A helical minibinder for a MoaD family protein

The target is a MoaD family protein from Halobacteroidaceae, or possibly one domain of it.

Target sequence: MKVKLLATLRDITDCKEVCLEASNINQVIDELIAEYGSAMENKLLDDKEVRESLTILVNGRNILYLDGLETELKTKDVVTIFPRVAGG

Starting design: QSIRELIRLARNLLNAIDEALDDDPEVNFRVLDKFIRAYDRVQERFSEYEEENGEEGIDPEMVEKFMKLMRKITDKMEELYDRAEERRRRRNQ

The two are predicted to dock like this:
């Protein structure tokens, strides 16, 4: 599937989107960290947990209204990740 | 018609984002945060619509139209984010 990243995450990946093979959102997070290392981990995780400040969409729907991090993914799905900007 | 209202809300949000992109090319993070919150509210109302109507009460063509608008909104929010980040960089130079 395609994973679209916001500009600050793009500074790590050097591209607007990446292609991954993952069956759920947890695996997307794991694959991004495995590929891009601690810089990506610092952007995605807080104390080993996925940051609550991230907005994660599957085909435009917020995973809060799906199955959260366990939301299942298909090859044609598009995942979008961007930080929710609150206070800074 | 609650799906028609959701489509109207999504269209209004898309138009507001387009207006911000046209009228204020140096969008800041406060403007972006307001649009993200509005987007989340529309998503919440859509989930409530789905729960209240079930499969038999959902018109798949109207839902597809709504989802297309929501995807366009995410594309526009990405552009707003890029502009807000560019403004921050310029201030730091």

The starting design has three helices and takes up no well-defined position on the target. All structures and binding outcomes described here come from computation, and none has been measured. Each mutant is built on the best design so far and compared with it. Substitutions always refer to the binder.

Mutant 1. F29L+L32V shrinks two hydrophobic side chains on helix 2, neither with a known partner. Predicted binding is essentially unchanged. The binder still has no settled position, and the starting design is retained.

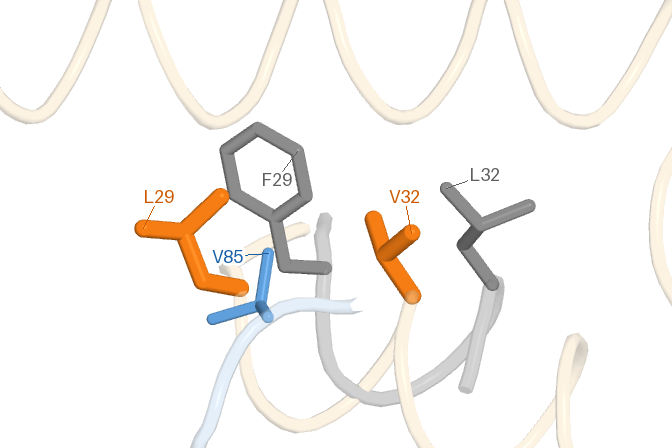
F29L+L32V near target Val85, with old side chains in gray, new ones in orange and target residues in blue. Each close-up shows one of several predicted models, with close polar atoms joined by dashes; the text follows the consensus of the predictions, so the two can differ.

Mutant 2. R37Y+E78K exchanges an arginine on helix 2 for an aromatic ring and reverses a charge on helix 3. Neither original residue has an assignable contact. The pair is expected to hurt and is dropped. With both complexes uncertain, no contact explains why.

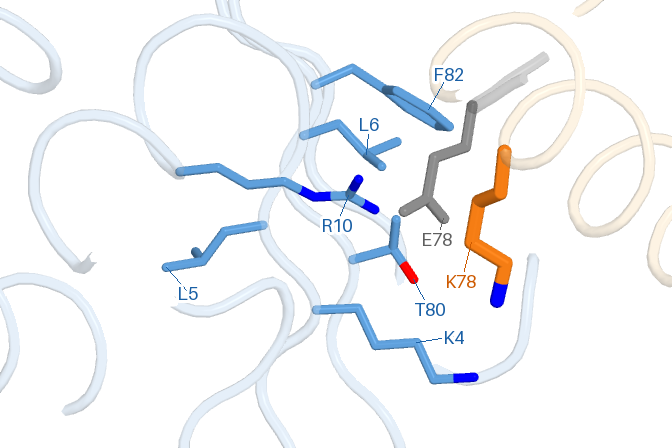
E78K with target Lys4, Leu6, Arg10 and Phe82.

Mutant 3. Q43M+F46E+Y81T+D82I alters helices 2 and 3 at positions with no established partners. The result is a predicted loss, so the set is discarded. Placement remains uncertain, and the four effects cannot be separated.

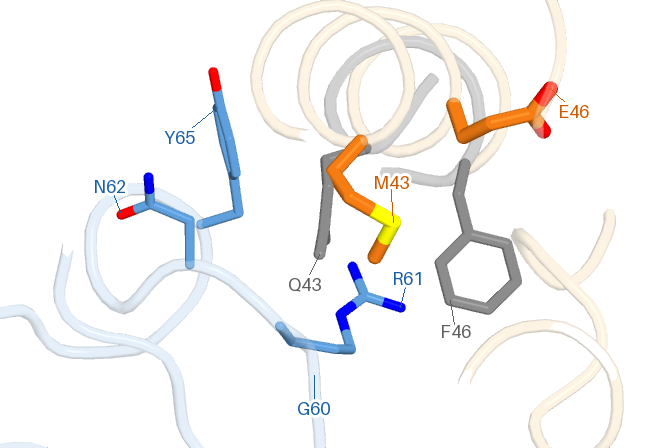
Q43M+F46E with target Gly60, Arg61, Asn62 and Tyr65.

Mutant 4. D33L+E78Q removes two negative charges from the still unplaced binder. This is expected to hurt, and neither substitution is kept. No binding mode emerges to suggest a reason.

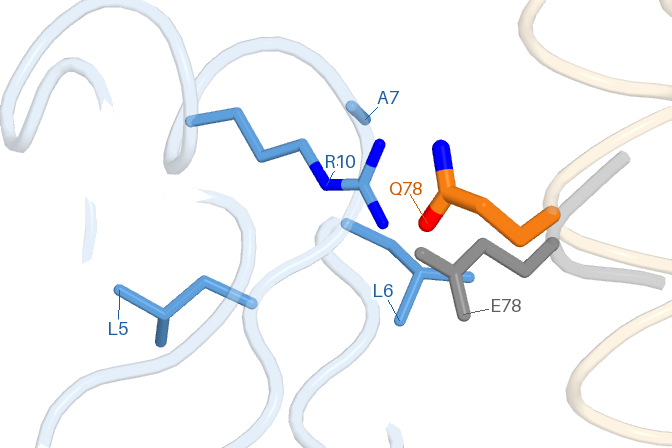
E78Q with target Leu5, Leu6, Ala7 and Arg10.

Mutant 5. Y81N replaces a bulky helix 3 tyrosine, which has no defined contact, with a small amide. It brings a predicted gain and becomes the best design so far. The binder now docks in a definite way, with Asn81 resting against target Leu6 and hydrogen-bonding to the backbone of target Ala7. The short polar side chain probably lets the helix approach a loop from which the ring held it away.

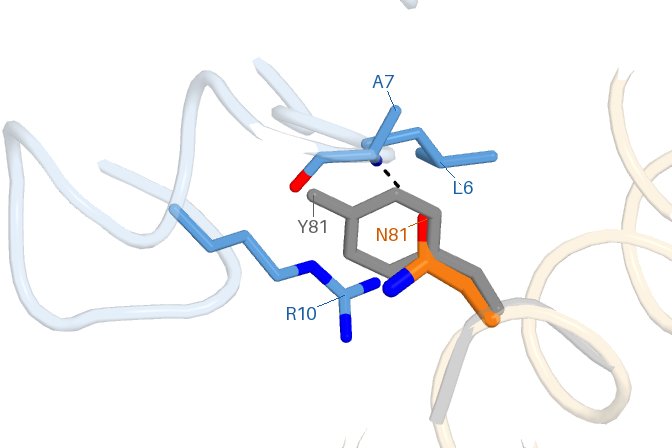
Y81N with target Leu6, Ala7 and Arg10, the old binder superimposed on the new pose.

Mutant 6. S47D puts a charge on helix 2 where serine lies against target Tyr65. The substitution is expected to hurt and is set aside. The docking becomes uncertain again, perhaps because this spot beside the ring suits a small, neutral side chain, whereas a carboxylate is costly to strip of water.

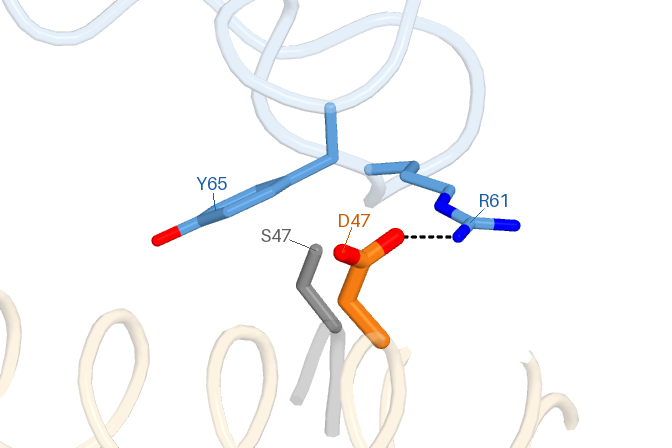
S47D with target Arg61 and Tyr65.

Mutant 7. R30L makes a helix 2 position hydrophobic where arginine has no lasting contact with the target. The prediction hardly moves, and arginine stays. Leu30 only grazes target Val85, apparently burying too little surface to matter.

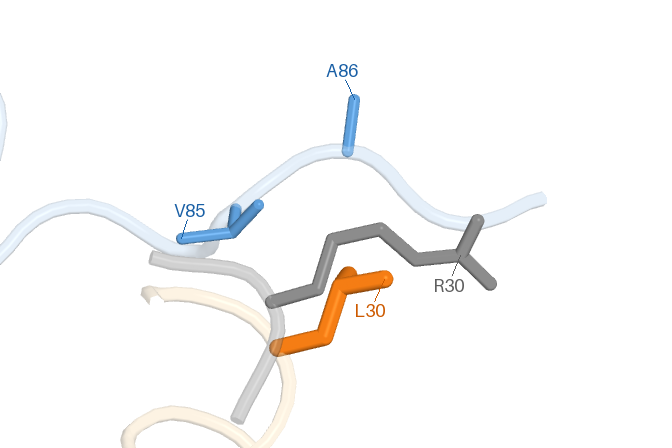
R30L with target Val85 and Ala86.

Mutant 8. E78A truncates a helix 3 glutamate that lies against target Lys4 and Leu6 and forms a salt bridge with the lysine. A large predicted loss follows, and Glu78 is retained. The mutant has no reliable placement. Because this substitution stands alone, it marks Glu78 as an anchor, probably through both its charge and its reach.

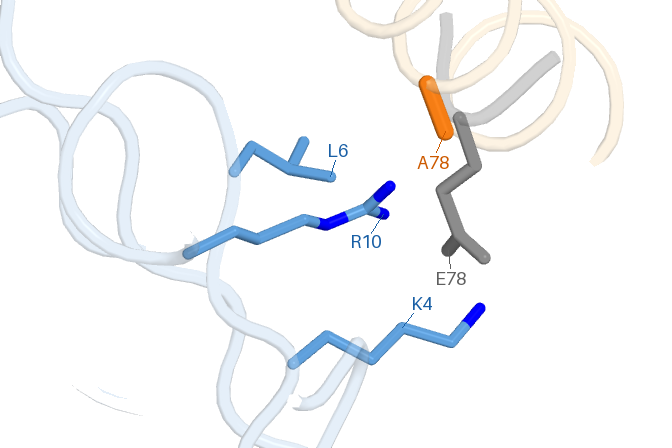
E78A with target Lys4, Leu6 and Arg10.

Mutant 9. In D33N+Q43L+R88K, the original Asp33 only brushes target Arg84 and Val85, while Arg88 forms a salt bridge with target Asp11. Gln43 hydrogen-bonds to the backbone of target Gly60 and Asn62 and nestles against target Arg61, Asn62 and Tyr65. The combination is expected to hurt badly and is abandoned. No clear docking survives. Leucine cannot supply the glutamine's hydrogen bonds, a plausible cause, although the other substitutions may contribute.

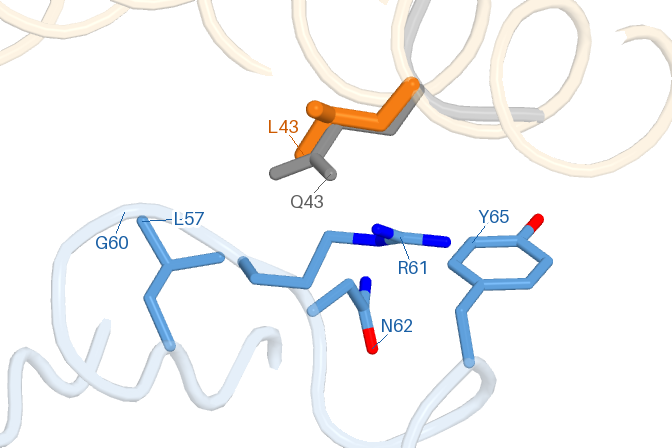
Q43L with target Gly60, Arg61, Asn62 and Tyr65, the mutant superimposed on the earlier design's pose.

Mutant 10. F29Y+E44A adds a hydroxyl to a ring that sits on target Ala7 and Val85, and shortens a glutamate that just reaches target Tyr65. The pair gives a predicted gain and is carried forward. Tyr29 keeps the same partners, and Ala44 now lies against target Tyr65, suggesting that a methyl group allows a closer fit. Binder Leu32 meets target Phe82 as binder Met77 leaves it, and binder Glu78 slips off target Leu6. Either substitution could be responsible.

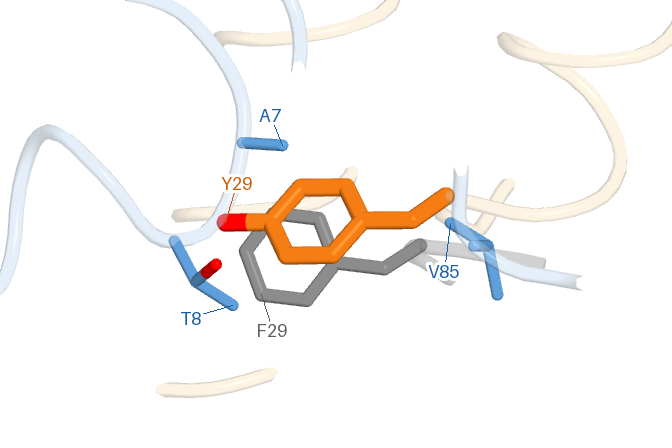
F29Y with target Ala7, Thr8 and Val85.

Mutant 11. E78Q+R88E neutralizes the partner of target Lys4 and reverses the charge paired with target Asp11. The predicted loss is large, and both are rejected. The binder's position becomes indefinite. Glutamine keeps the length of glutamate but cannot form its salt bridge, and Glu88 would face a like charge, so disrupted charge pairing is the likely explanation.

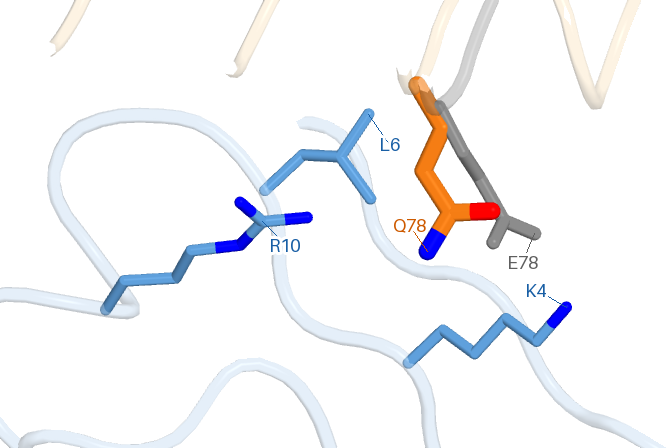
E78Q with target Lys4, Leu6 and Arg10.

Mutant 12. R30E+D33E changes an arginine at the fringe of target Ala86 and lengthens an aspartate that rests on target Phe82. These substitutions are expected to help, and both enter the best design so far. Glu30 finds no regular partner, whereas Glu33 keeps the ring contact and adds a hydrogen bond to the backbone of target Val85. Extra reach may explain this, though losing a positive charge in the neighborhood of target Arg84 could also count.

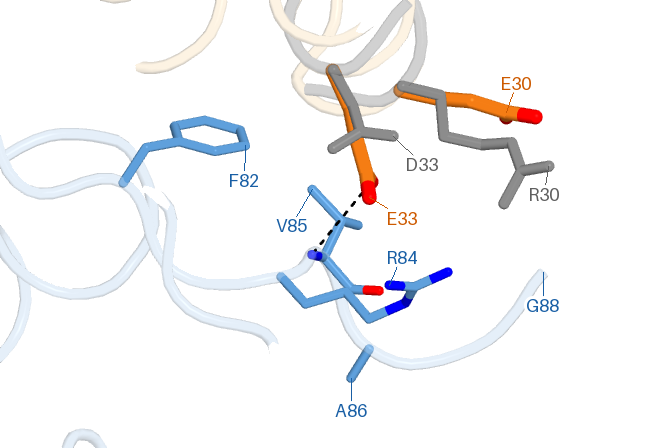
R30E+D33E with target Phe82, Arg84, Val85 and Ala86.

Mutant 13. R37Y+S47Y+D82H+R88N replaces Arg37, which sits near the like charge of target Arg84, and Ser47, which touches target Tyr65. It also removes the salt bridges from Asp82 to target Arg10 and Lys16 and from Arg88 to target Asp11. The set is expected to hurt severely and goes no further. The complex loses its defined arrangement. Broken charge pairs and crowding at position 47 probably outweigh any relief from repulsion.

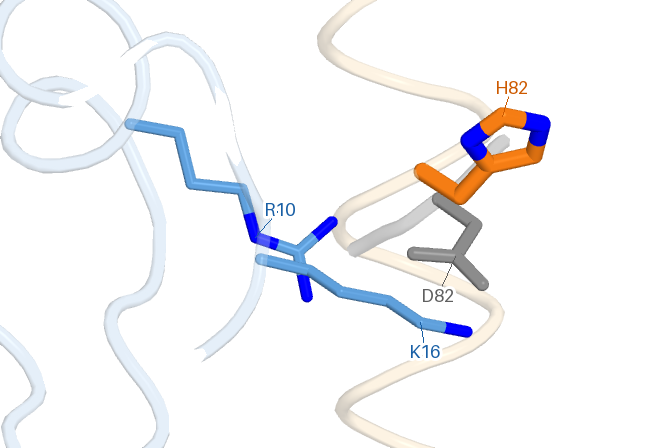
D82H with target Arg10 and Lys16.

Mutant 14. Y39D+M67Y+R71E removes a tyrosine that covers target Leu57 and Gly60 and hydrogen-bonds to the glycine's backbone. Met67 and Arg71, on helix 3, have no persistent partners. The outcome is a predicted gain, and all three are adopted. Asp39 only skims target Leu57, and Glu71 target Asn59, but Tyr67 lies against target Arg61 and hydrogen-bonds to it.

The neighbors also adjust. Binder Asp40 gains a hydrogen bond to target Tyr65, and binder Gln43 engages the backbone of target Gly60 and packs against target Asn62. Binder Glu50 loses its salt bridge to target Arg61, and binder Tyr29 a contact with target Thr8. The benefit may come from a better fit around the Arg61 loop, but no single substitution can claim it.

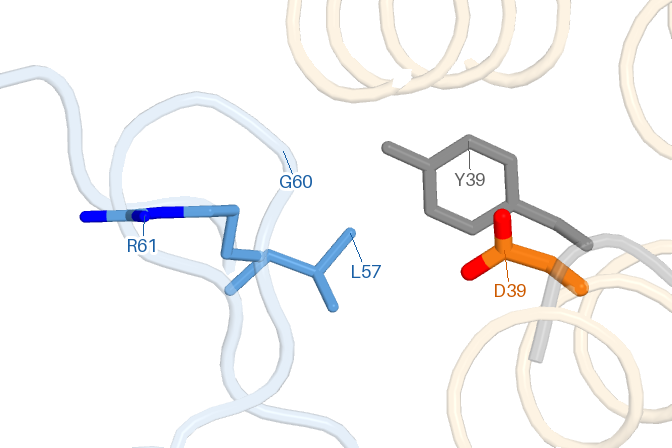
Y39D with target Leu57, Gly60 and Arg61.

Mutant 15. D18E+M70L lengthens a helix 1 aspartate with no steady partner and replaces a helix 3 methionine that lightly touches target Gly60. The pair is expected to help and is kept. Glu18 remains uninvolved, and Leu70 merely brushes target Gly60 and Arg61. These contacts explain little, and the effect may lie within the binder's own fold.

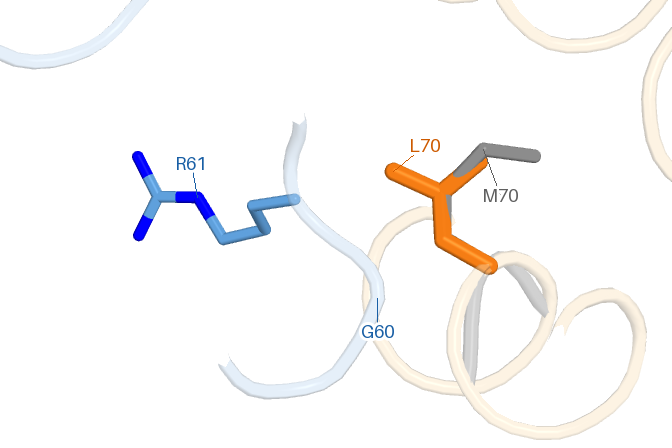
M70L with target Gly60 and Arg61.

Mutant 16. E33G+D40L removes a glutamate that now pairs with target Arg84 and rests on target Val85, along with an aspartate hydrogen-bonded to target Asn62 and Tyr65. There is no appreciable predicted change, so the best design so far stands. Gly33 skirts target residues 85 to 87, Leu40 leans on target Tyr65, and binder Arg37 is no longer close to target Arg84. New packing and reduced repulsion may offset the missing polar contacts.

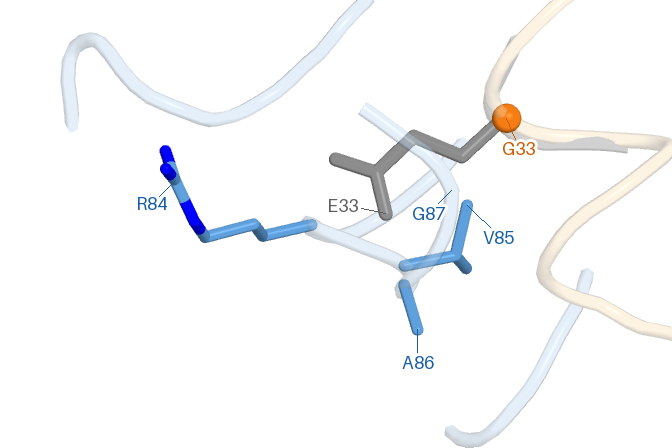
E33G with target Arg84, Val85, Ala86 and Gly87.

Mutant 17. Y29R+E33D+T74Q+N81Y alters Tyr29, which lies on target Ala7, Thr8 and Val85, and Glu33, the partner of target Arg84. It also enlarges Thr74, seated on target Leu57 and Thr80, and Asn81, which holds target Leu6 and the backbone of target Ala7. A heavy predicted loss rules the set out. The binder no longer settles in place. Restoring Tyr81 is a likely cause given mutant 5, although the other three may add to the damage.

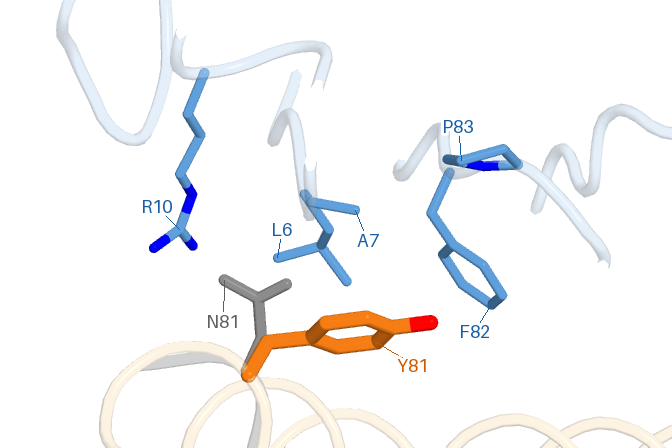
N81Y with target Leu6, Ala7, Arg10 and Phe82.

Mutant 18. D23N+E30A+E33G+I36L removes Asp23 and Glu30, both without steady partners, and Glu33, which contacts target Arg84 and Val85. It also reshapes the side chain lying on target Thr55 and Phe82. Together these give a predicted gain and are retained. Leu36 keeps the isoleucine's partners, Ala30 and Gly33 graze target Ala86 and Val85 respectively, and Asn23 stays uninvolved. Binder Arg37 is again clear of target Arg84, while binder Asp40 loses its hydrogen bond to target Asn62. Less repulsion and a better leucine fit are possible reasons, but neither is tested alone.

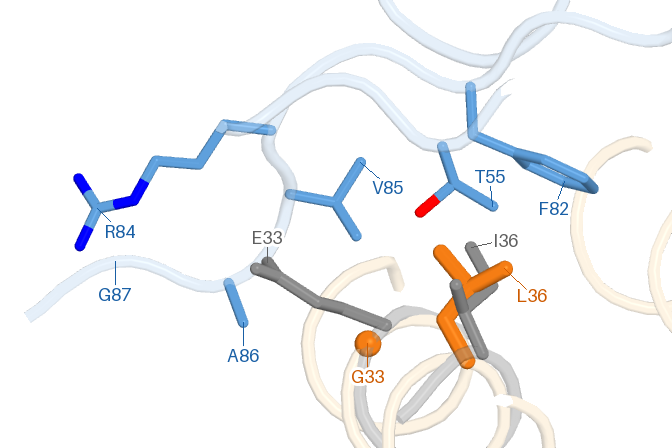
I36L+E33G with target Thr55, Phe82, Arg84 and Val85.

Mutant 18 is the best design overall. It has a confidently modelled interface and is predicted to bind far better than the starting design.

Final design: QSIRELIRLARNLLNAIEEALDNDPEVNYAVLGKFLRADDRVQARFSEYEEENGEEGIDPEMVEKFYKLLEKITDKMEELNDRAEERRRRRNQ

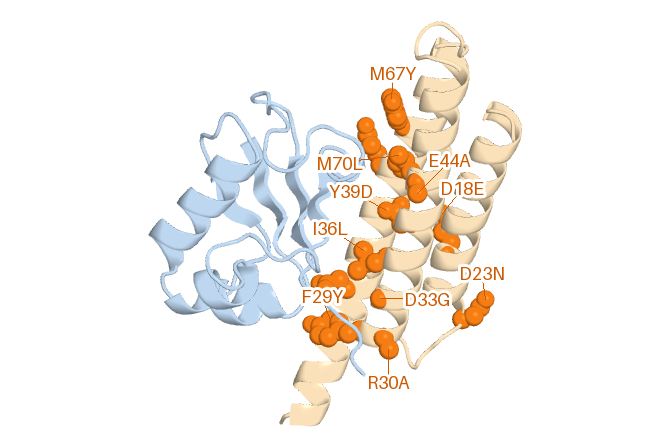
The final complex, with the target in pale blue, the binder in pale orange and side chains that differ from the start as orange spheres.

The predictions favor a binder that lays helices 2 and 3 across the target's strands and adjoining loops. On helix 3, the clearest preferences are a small amide, Asn81, against target Leu6 and the backbone of target Ala7, and a long acidic side chain, Glu78, against target Lys4. Complementary charges continue along this helix, with Asp82 meeting target Arg10 and Lys16, Glu85 meeting target Arg10, and Arg88 meeting target Asp11.

The central contacts are largely nonpolar. Binder Leu32, Leu36 and Met77 gather on target Phe82, binder Thr74 fits against target Leu57 and Thr80, and the ring of binder Tyr29 covers target Ala7 and Val85. Around target residues 60 to 65, the favored design supplies hydrogen bonds from Gln43, Asp40 and Tyr67, and keeps the small Ala44 and Ser47 beside target Tyr65. Many of these assignments rest on modelled contacts or combined substitutions rather than individual tests.

The predictions argue most directly against tyrosine at binder position 81, truncation of Glu78 and aspartate at 47. Combinations that remove the amide at 43 or disturb the helix 3 salt bridges also fare poorly. Positions 30 and 33 are more tolerant, and the salt bridge to target Arg84 appears dispensable.